Reshaping a nanobody against a DUF2249 domain-containing protein

A tyrosine on a strand of the target, a DUF2249 domain-containing protein, offered a binder two things at once: an aromatic ring to lean against and a backbone to pair with. Beside it lay a helix carrying both hydrophobic and polar side chains. The structures described here were predicted, and every binding outcome was computed from them rather than measured.

Target sequence: MTWIRAAAPARPQAGRSFHQETAVSDSTAAPDYTAHPFDARGIARRFRHSAIFGALGALEPGEAMRFVNDHDPLPLLAQLSERFGDRIEILYRQRQQGAIVIDFVVRA

Starting nanobody: QVQLVESGGGLVQAGGTLKLSCAASGSIDTILWMAWYRQAPGKQRELVASINIDGSEKYADSVKGRFTISKDNAENTLYLRMNSLKPEDTAVYYCKANILRNGRLHSYWGQGTQVTVSS

Residues are numbered sequentially along each chain, not by an antibody scheme, and all swaps were made in the binder. At the start, its CDR3 loop formed backbone hydrogen bonds with that tyrosine, target Tyr92, and with nearby Ile90. CDR1 and CDR2 covered the target helix from Leu74 to Glu82.

The first round tried N98K in CDR3, where the asparagine touched and hydrogen-bonded to target Ser81. With this swap, the binder was predicted to grip the target better, and it became the current lead. In a shifted pose, lysine kept those contacts and added a hydrogen bond to the serine's backbone, although binder Leu105 lost touch with that serine. A longer, positively charged side chain probably suited the oxygen atoms there.

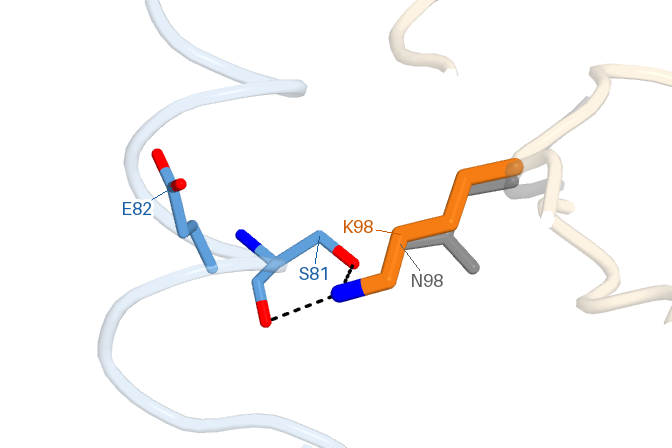
N98K beside target Ser81 and Glu82, with the old side chain in gray, the new one in orange and target residues in blue. Dashes in these pictures mark polar contacts in a single prediction; some don't hold up in repeat predictions, and the text doesn't count them.

Round two brought R101Q, at a CDR3 arginine with no lasting target contact. No effect on affinity was expected, and the current lead stayed. The pose moved, but glutamine found no partner either, suggesting that this side chain mattered little.

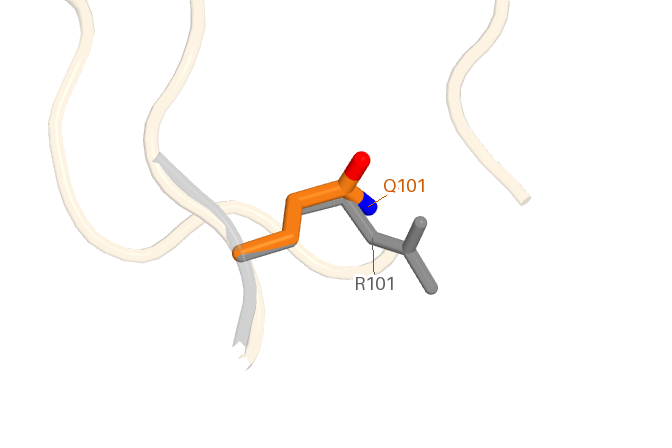
R101Q, with the old binder superimposed on the new pose.

In round three, R104H replaced a CDR3 arginine that lay against target Pro12 and Leu91 and formed a salt bridge with target Glu89. The variant's predicted engagement faded, and it was dropped. Histidine kept only the Leu91 contact, probably because a shorter, mostly neutral side chain could not sustain the bridge.

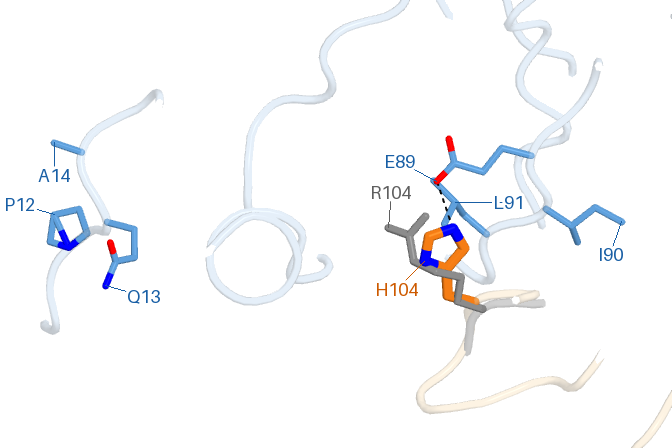
R104H among target residues including Pro12, Glu89 and Leu91.

Round four examined L32I, I53Y and L105F, one swap in each CDR. Binder Leu32 had rested on target Leu74, Leu77 and Ala78, Ile53 on target Leu74 and Pro75, and Leu105 on target Ile90, whose backbone it also bonded. Predicted binding was greatly diminished, and the swaps were discarded. No reliable pose emerged. Altered branching and two new rings may have crowded these hydrophobic contacts, but no single swap could be blamed.

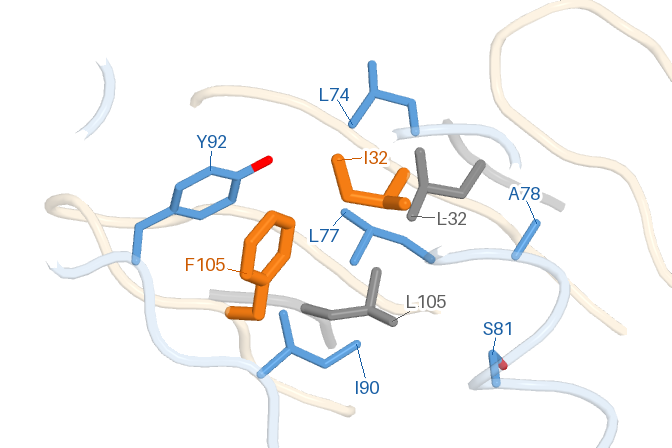
L105F and L32I with target Leu74, Leu77, Ala78, Ser81, Ile90 and Tyr92.

Round five evaluated D29L and L100V. Asp29 in CDR1 had formed a salt bridge with target Arg95, and Leu100 in CDR3 had leaned on target Tyr92. This binder was modelled to bind more weakly than the current lead and was set aside. The pose shifted, valine still reached the tyrosine, and binder Thr30 met target Leu74, but the new leucine had no steady partner. The lost bridge was a plausible cause, though the smaller valine may have contributed.

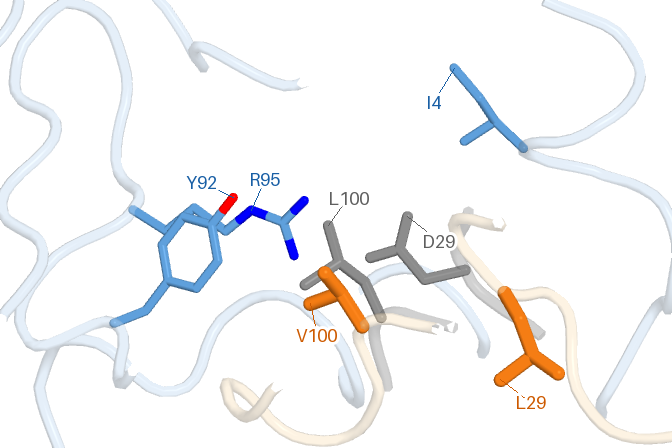
L100V and D29L near target Ile4, Tyr92 and Arg95, with the old binder superimposed on the new pose.

Round six combined K98Q, at the lysine doubly hydrogen-bonded to target Ser81, with R101Q, at the unpartnered arginine. With both, the binder was predicted to grip worse, and neither was kept. In a shifted pose, binder Gln98 held the serine but lost the bond to its backbone, while Gln101 remained free. Since R101Q alone had been neutral, losing the lysine probably explained the decline.

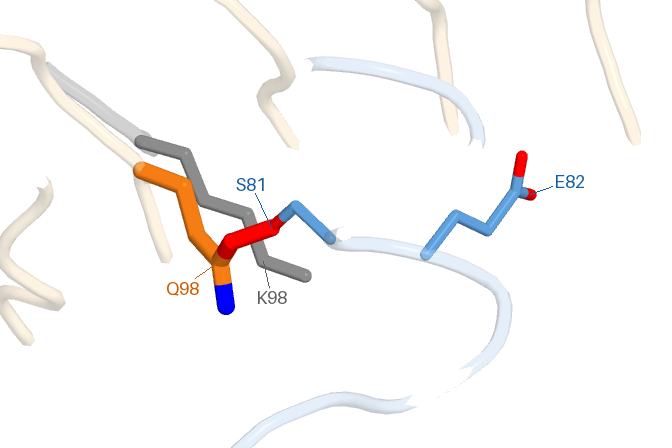
K98Q beside target Ser81 and Glu82.

Round seven paired L100I with G103L in CDR3. The leucine had touched target Tyr92, and the glycine had bonded to that tyrosine's backbone. The computed effect on affinity was beneficial, and both swaps entered the current lead. The backbone bond survived, both new side chains lay against target Tyr92 and Arg95, and binder Thr30 reached target Leu74. Together the swaps probably buried more of the tyrosine ring and the arginine's hydrocarbon stem.

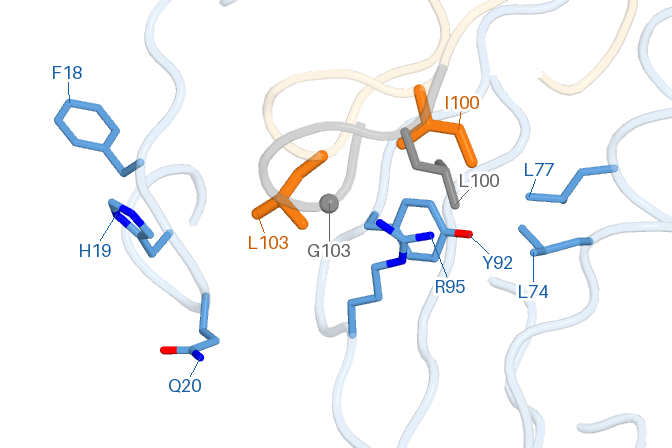
G103L and L100I among target residues including Leu74, Leu77, Tyr92 and Arg95.

Round eight changed CDR1 with D29L, L32F and W33L. The aspartate had paired with target Arg95, the leucine had covered target Leu74, Leu77 and Ala78, and the tryptophan had grazed target Glu82. Predicted engagement faded sharply, and the variant was dropped. It could not be placed on the target with confidence, so lost charge pairing and a poor fit against the helix remained only possible explanations.

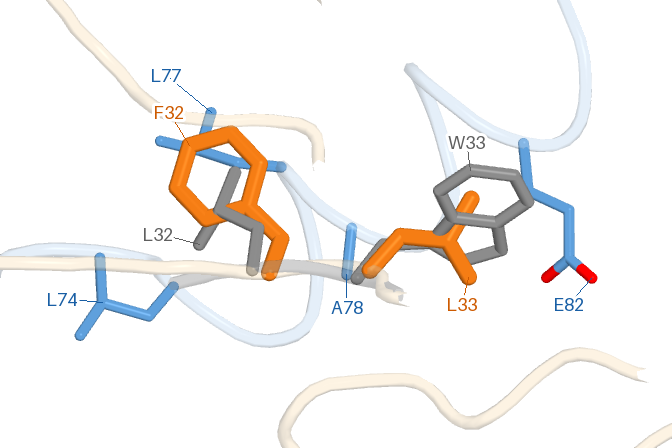
L32F and W33L near target Leu74, Leu77, Ala78 and Glu82, with the variant superimposed on the earlier pose.

Round nine examined N102Y and L105I in CDR3. The asparagine had no steady partner, whereas the leucine held target Ile90 by side chain and backbone. Modelled binding was greatly diminished, and the current lead stood. Tyrosine found no partner, and isoleucine touched Ile90 without the backbone bond. Binder Lys98 also lost both bonds to target Ser81. Branching close to the backbone may have distorted the loop, although the two swaps were not tested separately.

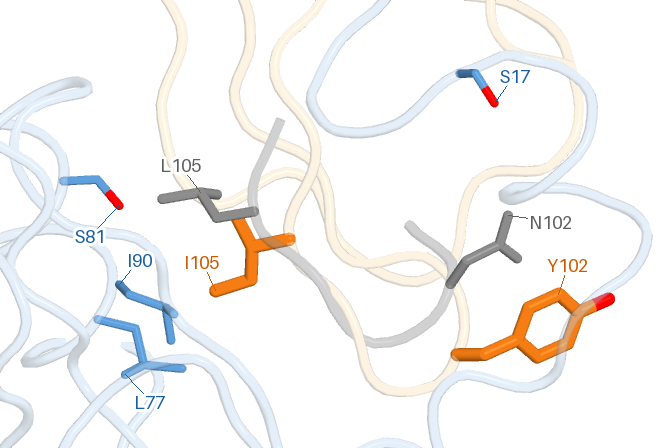
L105I and N102Y with target Ser17, Leu77, Ser81 and Ile90.

Round ten evaluated R104N, at the arginine that bridged to target Glu89 and rested on target Leu91. This binder was predicted to bind far more weakly than the current lead and was discarded. Like histidine, asparagine kept the Leu91 contact without the salt bridge, which strengthened the inference that this position needed reach and positive charge.

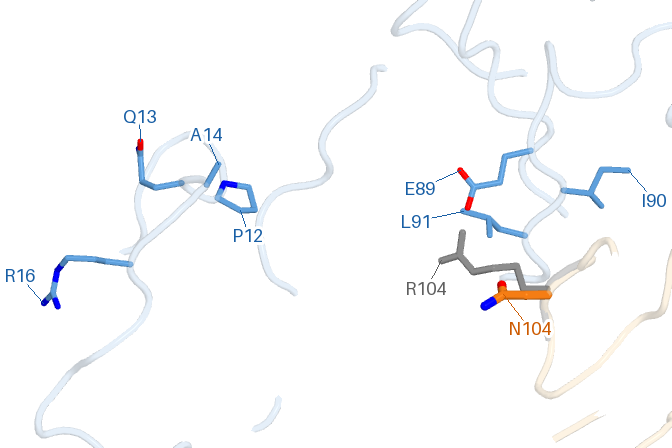
R104N among target residues including Glu89, Ile90 and Leu91.

Round eleven introduced I53A, L103F and L105M. The old residues had touched target Leu74, the Tyr92 and Arg95 pair, and Ile90, respectively. With these swaps, the binder was expected to grip far worse, and none was retained. Alanine only brushed Leu74, while the other two kept their contacts and methionine added target Ser81. The pose shifted, bringing new contacts with target Pro75, Ala78 and Arg95 but breaking binder Asp29's salt bridge. That break and the thinner cover over Leu74 may have outweighed the gains.

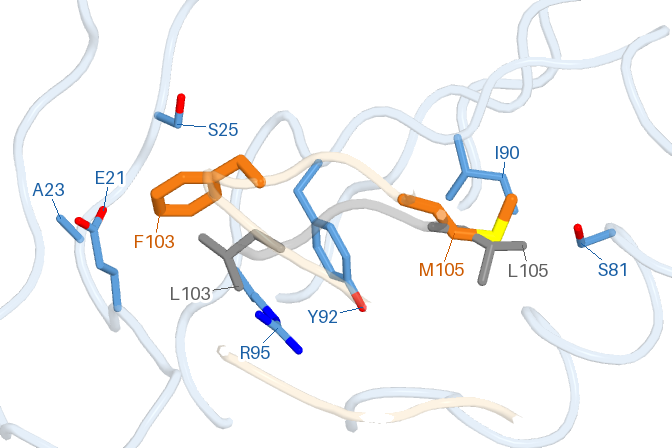
L103F and L105M among target residues including Ser81, Ile90, Tyr92 and Arg95.

Round twelve tried M34Q, K98R and S107T. The CDR1 methionine had no steady contact, the lysine bonded to target Ser81, and the CDR3 serine grazed target Asp86. No real effect on affinity was expected, so the current lead remained. Arginine gave up the bond to Ser81's backbone but kept the other, touched target Gly85 and formed a salt bridge with Asp86. Threonine also bonded to Asp86, glutamine stayed free, and binder Trp33 settled against target Glu82. Gains and losses apparently balanced.

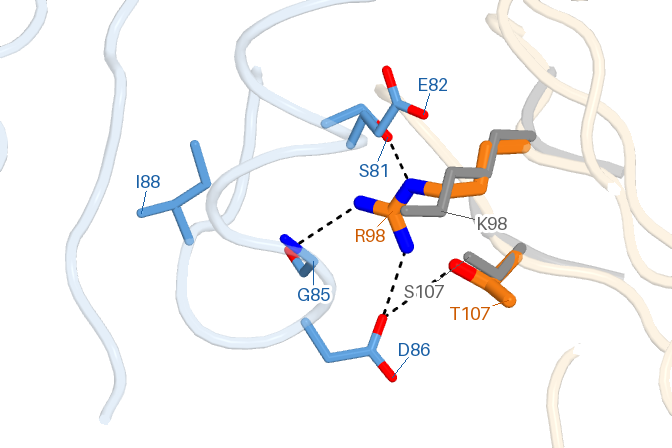
K98R and S107T with target Ser81, Glu82, Gly85, Asp86 and Ile88.

In round thirteen, I100M and N102G replaced an isoleucine lying against target Tyr92 and Arg95 and an unpartnered asparagine. The variant's computed engagement fell steeply, and it was dropped. Methionine touched only Tyr92, the glycine backbone bonded to Arg95, and binder Thr30 left target Leu74. Two more flexible residues may have loosened the loop by more than one new bond could repay.

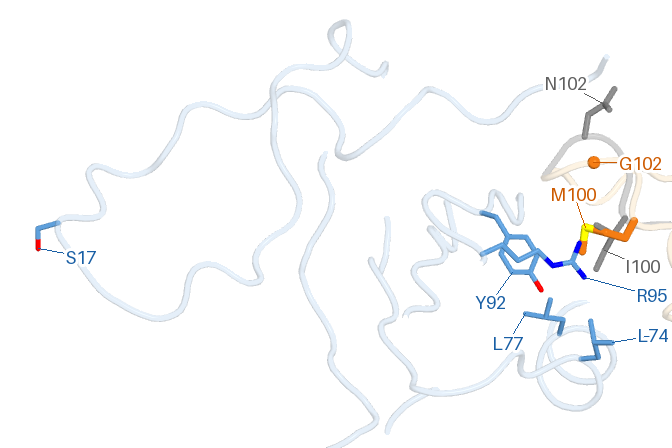
I100M and N102G with target Ser17, Leu74, Leu77, Tyr92 and Arg95.

Round fourteen examined R101S, again at the arginine without a target partner. Predicted binding was essentially unaffected, and the current lead was kept. Serine also stayed free. As the pose moved, binder Thr30 bonded to target Arg95 and binder Leu32 left target Ala78, seemingly an even trade.

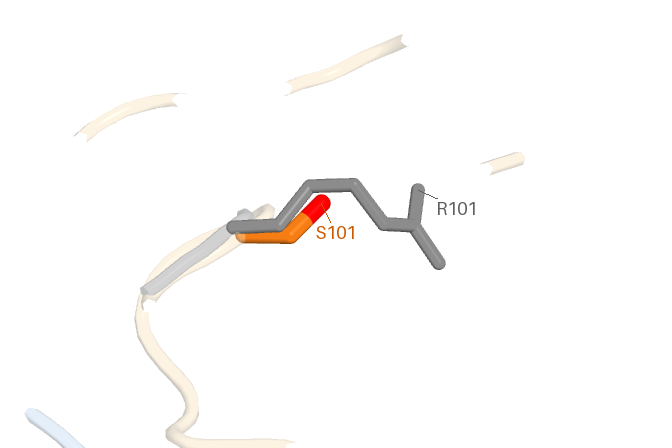
R101S, with no target residue near enough to be drawn.

Round fifteen evaluated M34R, D54S and R101S, one in each CDR and all at residues lacking steady target contact. This binder was predicted to bind more strongly than the current lead and replaced it. Binder Ser54 just brushed target Pro75, binder Trp33 settled against target Glu82, and the other two new residues had no steady partner. These small contact changes did not clearly explain the gain. R101S alone had been neutral, which pointed toward the other swaps or the combination.

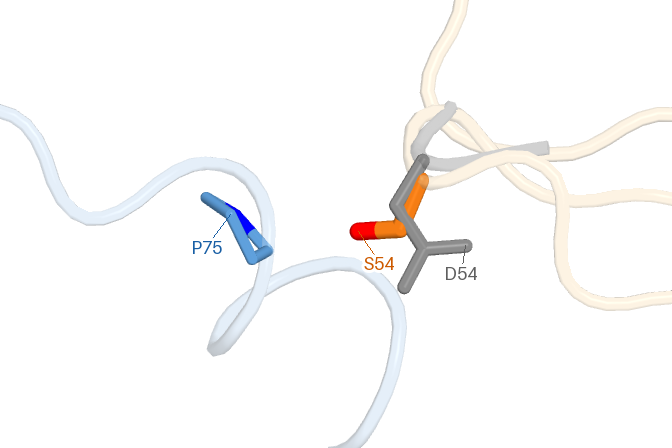
D54S beside target Pro75.

Round sixteen paired T30A, at the CDR1 threonine touching target Leu74, with L103D, at the leucine covering target Tyr92 and Arg95. With these swaps, the binder was predicted to grip about as well, and the current lead stayed. In a shifted pose, alanine still touched Leu74, while aspartate kept both Tyr92 contacts and formed a salt bridge with Arg95. Charge pairing may have substituted for hydrophobic contact.

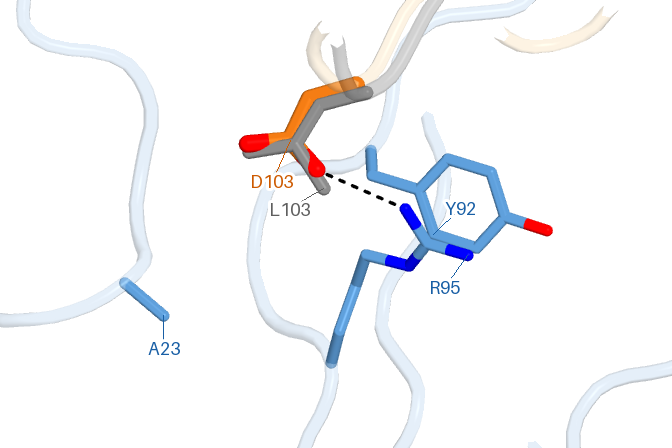
L103D with target Ala23, Tyr92 and Arg95.

Round seventeen tried S56I in CDR2 and N102R in CDR3, where neither old residue had a lasting partner. No effect on affinity was expected, and the swaps were not adopted. Although the pose moved, neither new side chain engaged the target, which probably explained the lack of change.

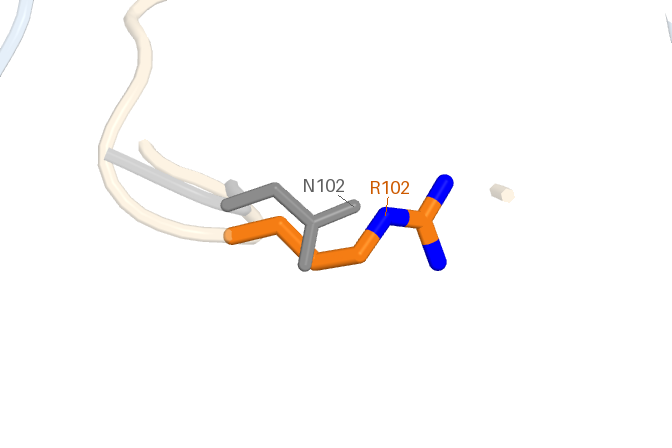
N102R, with the old binder superimposed on the new pose.

The best design came from round fifteen and carried M34R, D54S, N98K, L100I, R101S and G103L. Its interface was modelled with confidence, and its predicted binding was far better than that of the starting nanobody.

Final design: QVQLVESGGGLVQAGGTLKLSCAASGSIDTILWRAWYRQAPGKQRELVASINISGSEKYADSVKGRFTISKDNAENTLYLRMNSLKPEDTAVYYCKAKIISNLRLHSYWGQGTQVTVSS

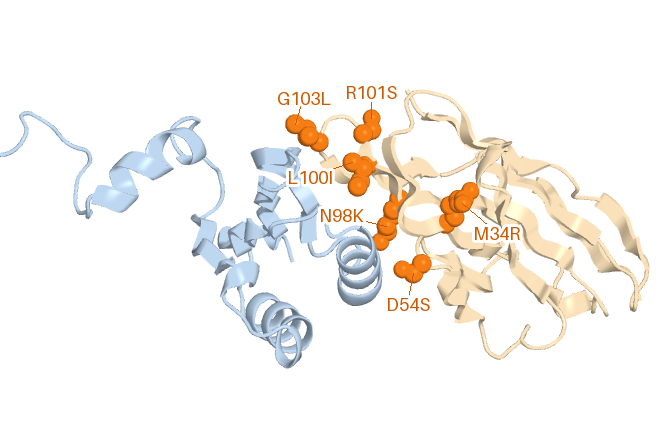
The final complex, with the target in pale blue, the binder in pale orange and side chains that differ from the start as orange spheres.

Along the target strand, the predictions favored backbone pairing from binder positions 103 and 105 to target Tyr92 and Ile90, with an arginine at 104 reaching target Glu89. They favored isoleucine at 100 together with leucine at 103 around target Tyr92 and Arg95, though aspartate at 103 was tolerated alongside T30A. At the helix, they favored a long, positive side chain at binder position 98 for target Ser81. The best design also kept its aliphatic Leu32 and Ile53 over target Leu74, its Trp33, Asn52 and Lys58 around target Glu82, and its Asp29 opposite target Arg95.

The clearest things to avoid were neutral replacements at binder positions 98 and 104. Every combination that replaced binder Asp29, Leu32, Trp33, Ile53 or Leu105 also lowered predicted binding, as did those placing valine or methionine at 100, although none of these swaps was tested alone. Binder position 101, by contrast, accepted both glutamine and serine at no predicted cost.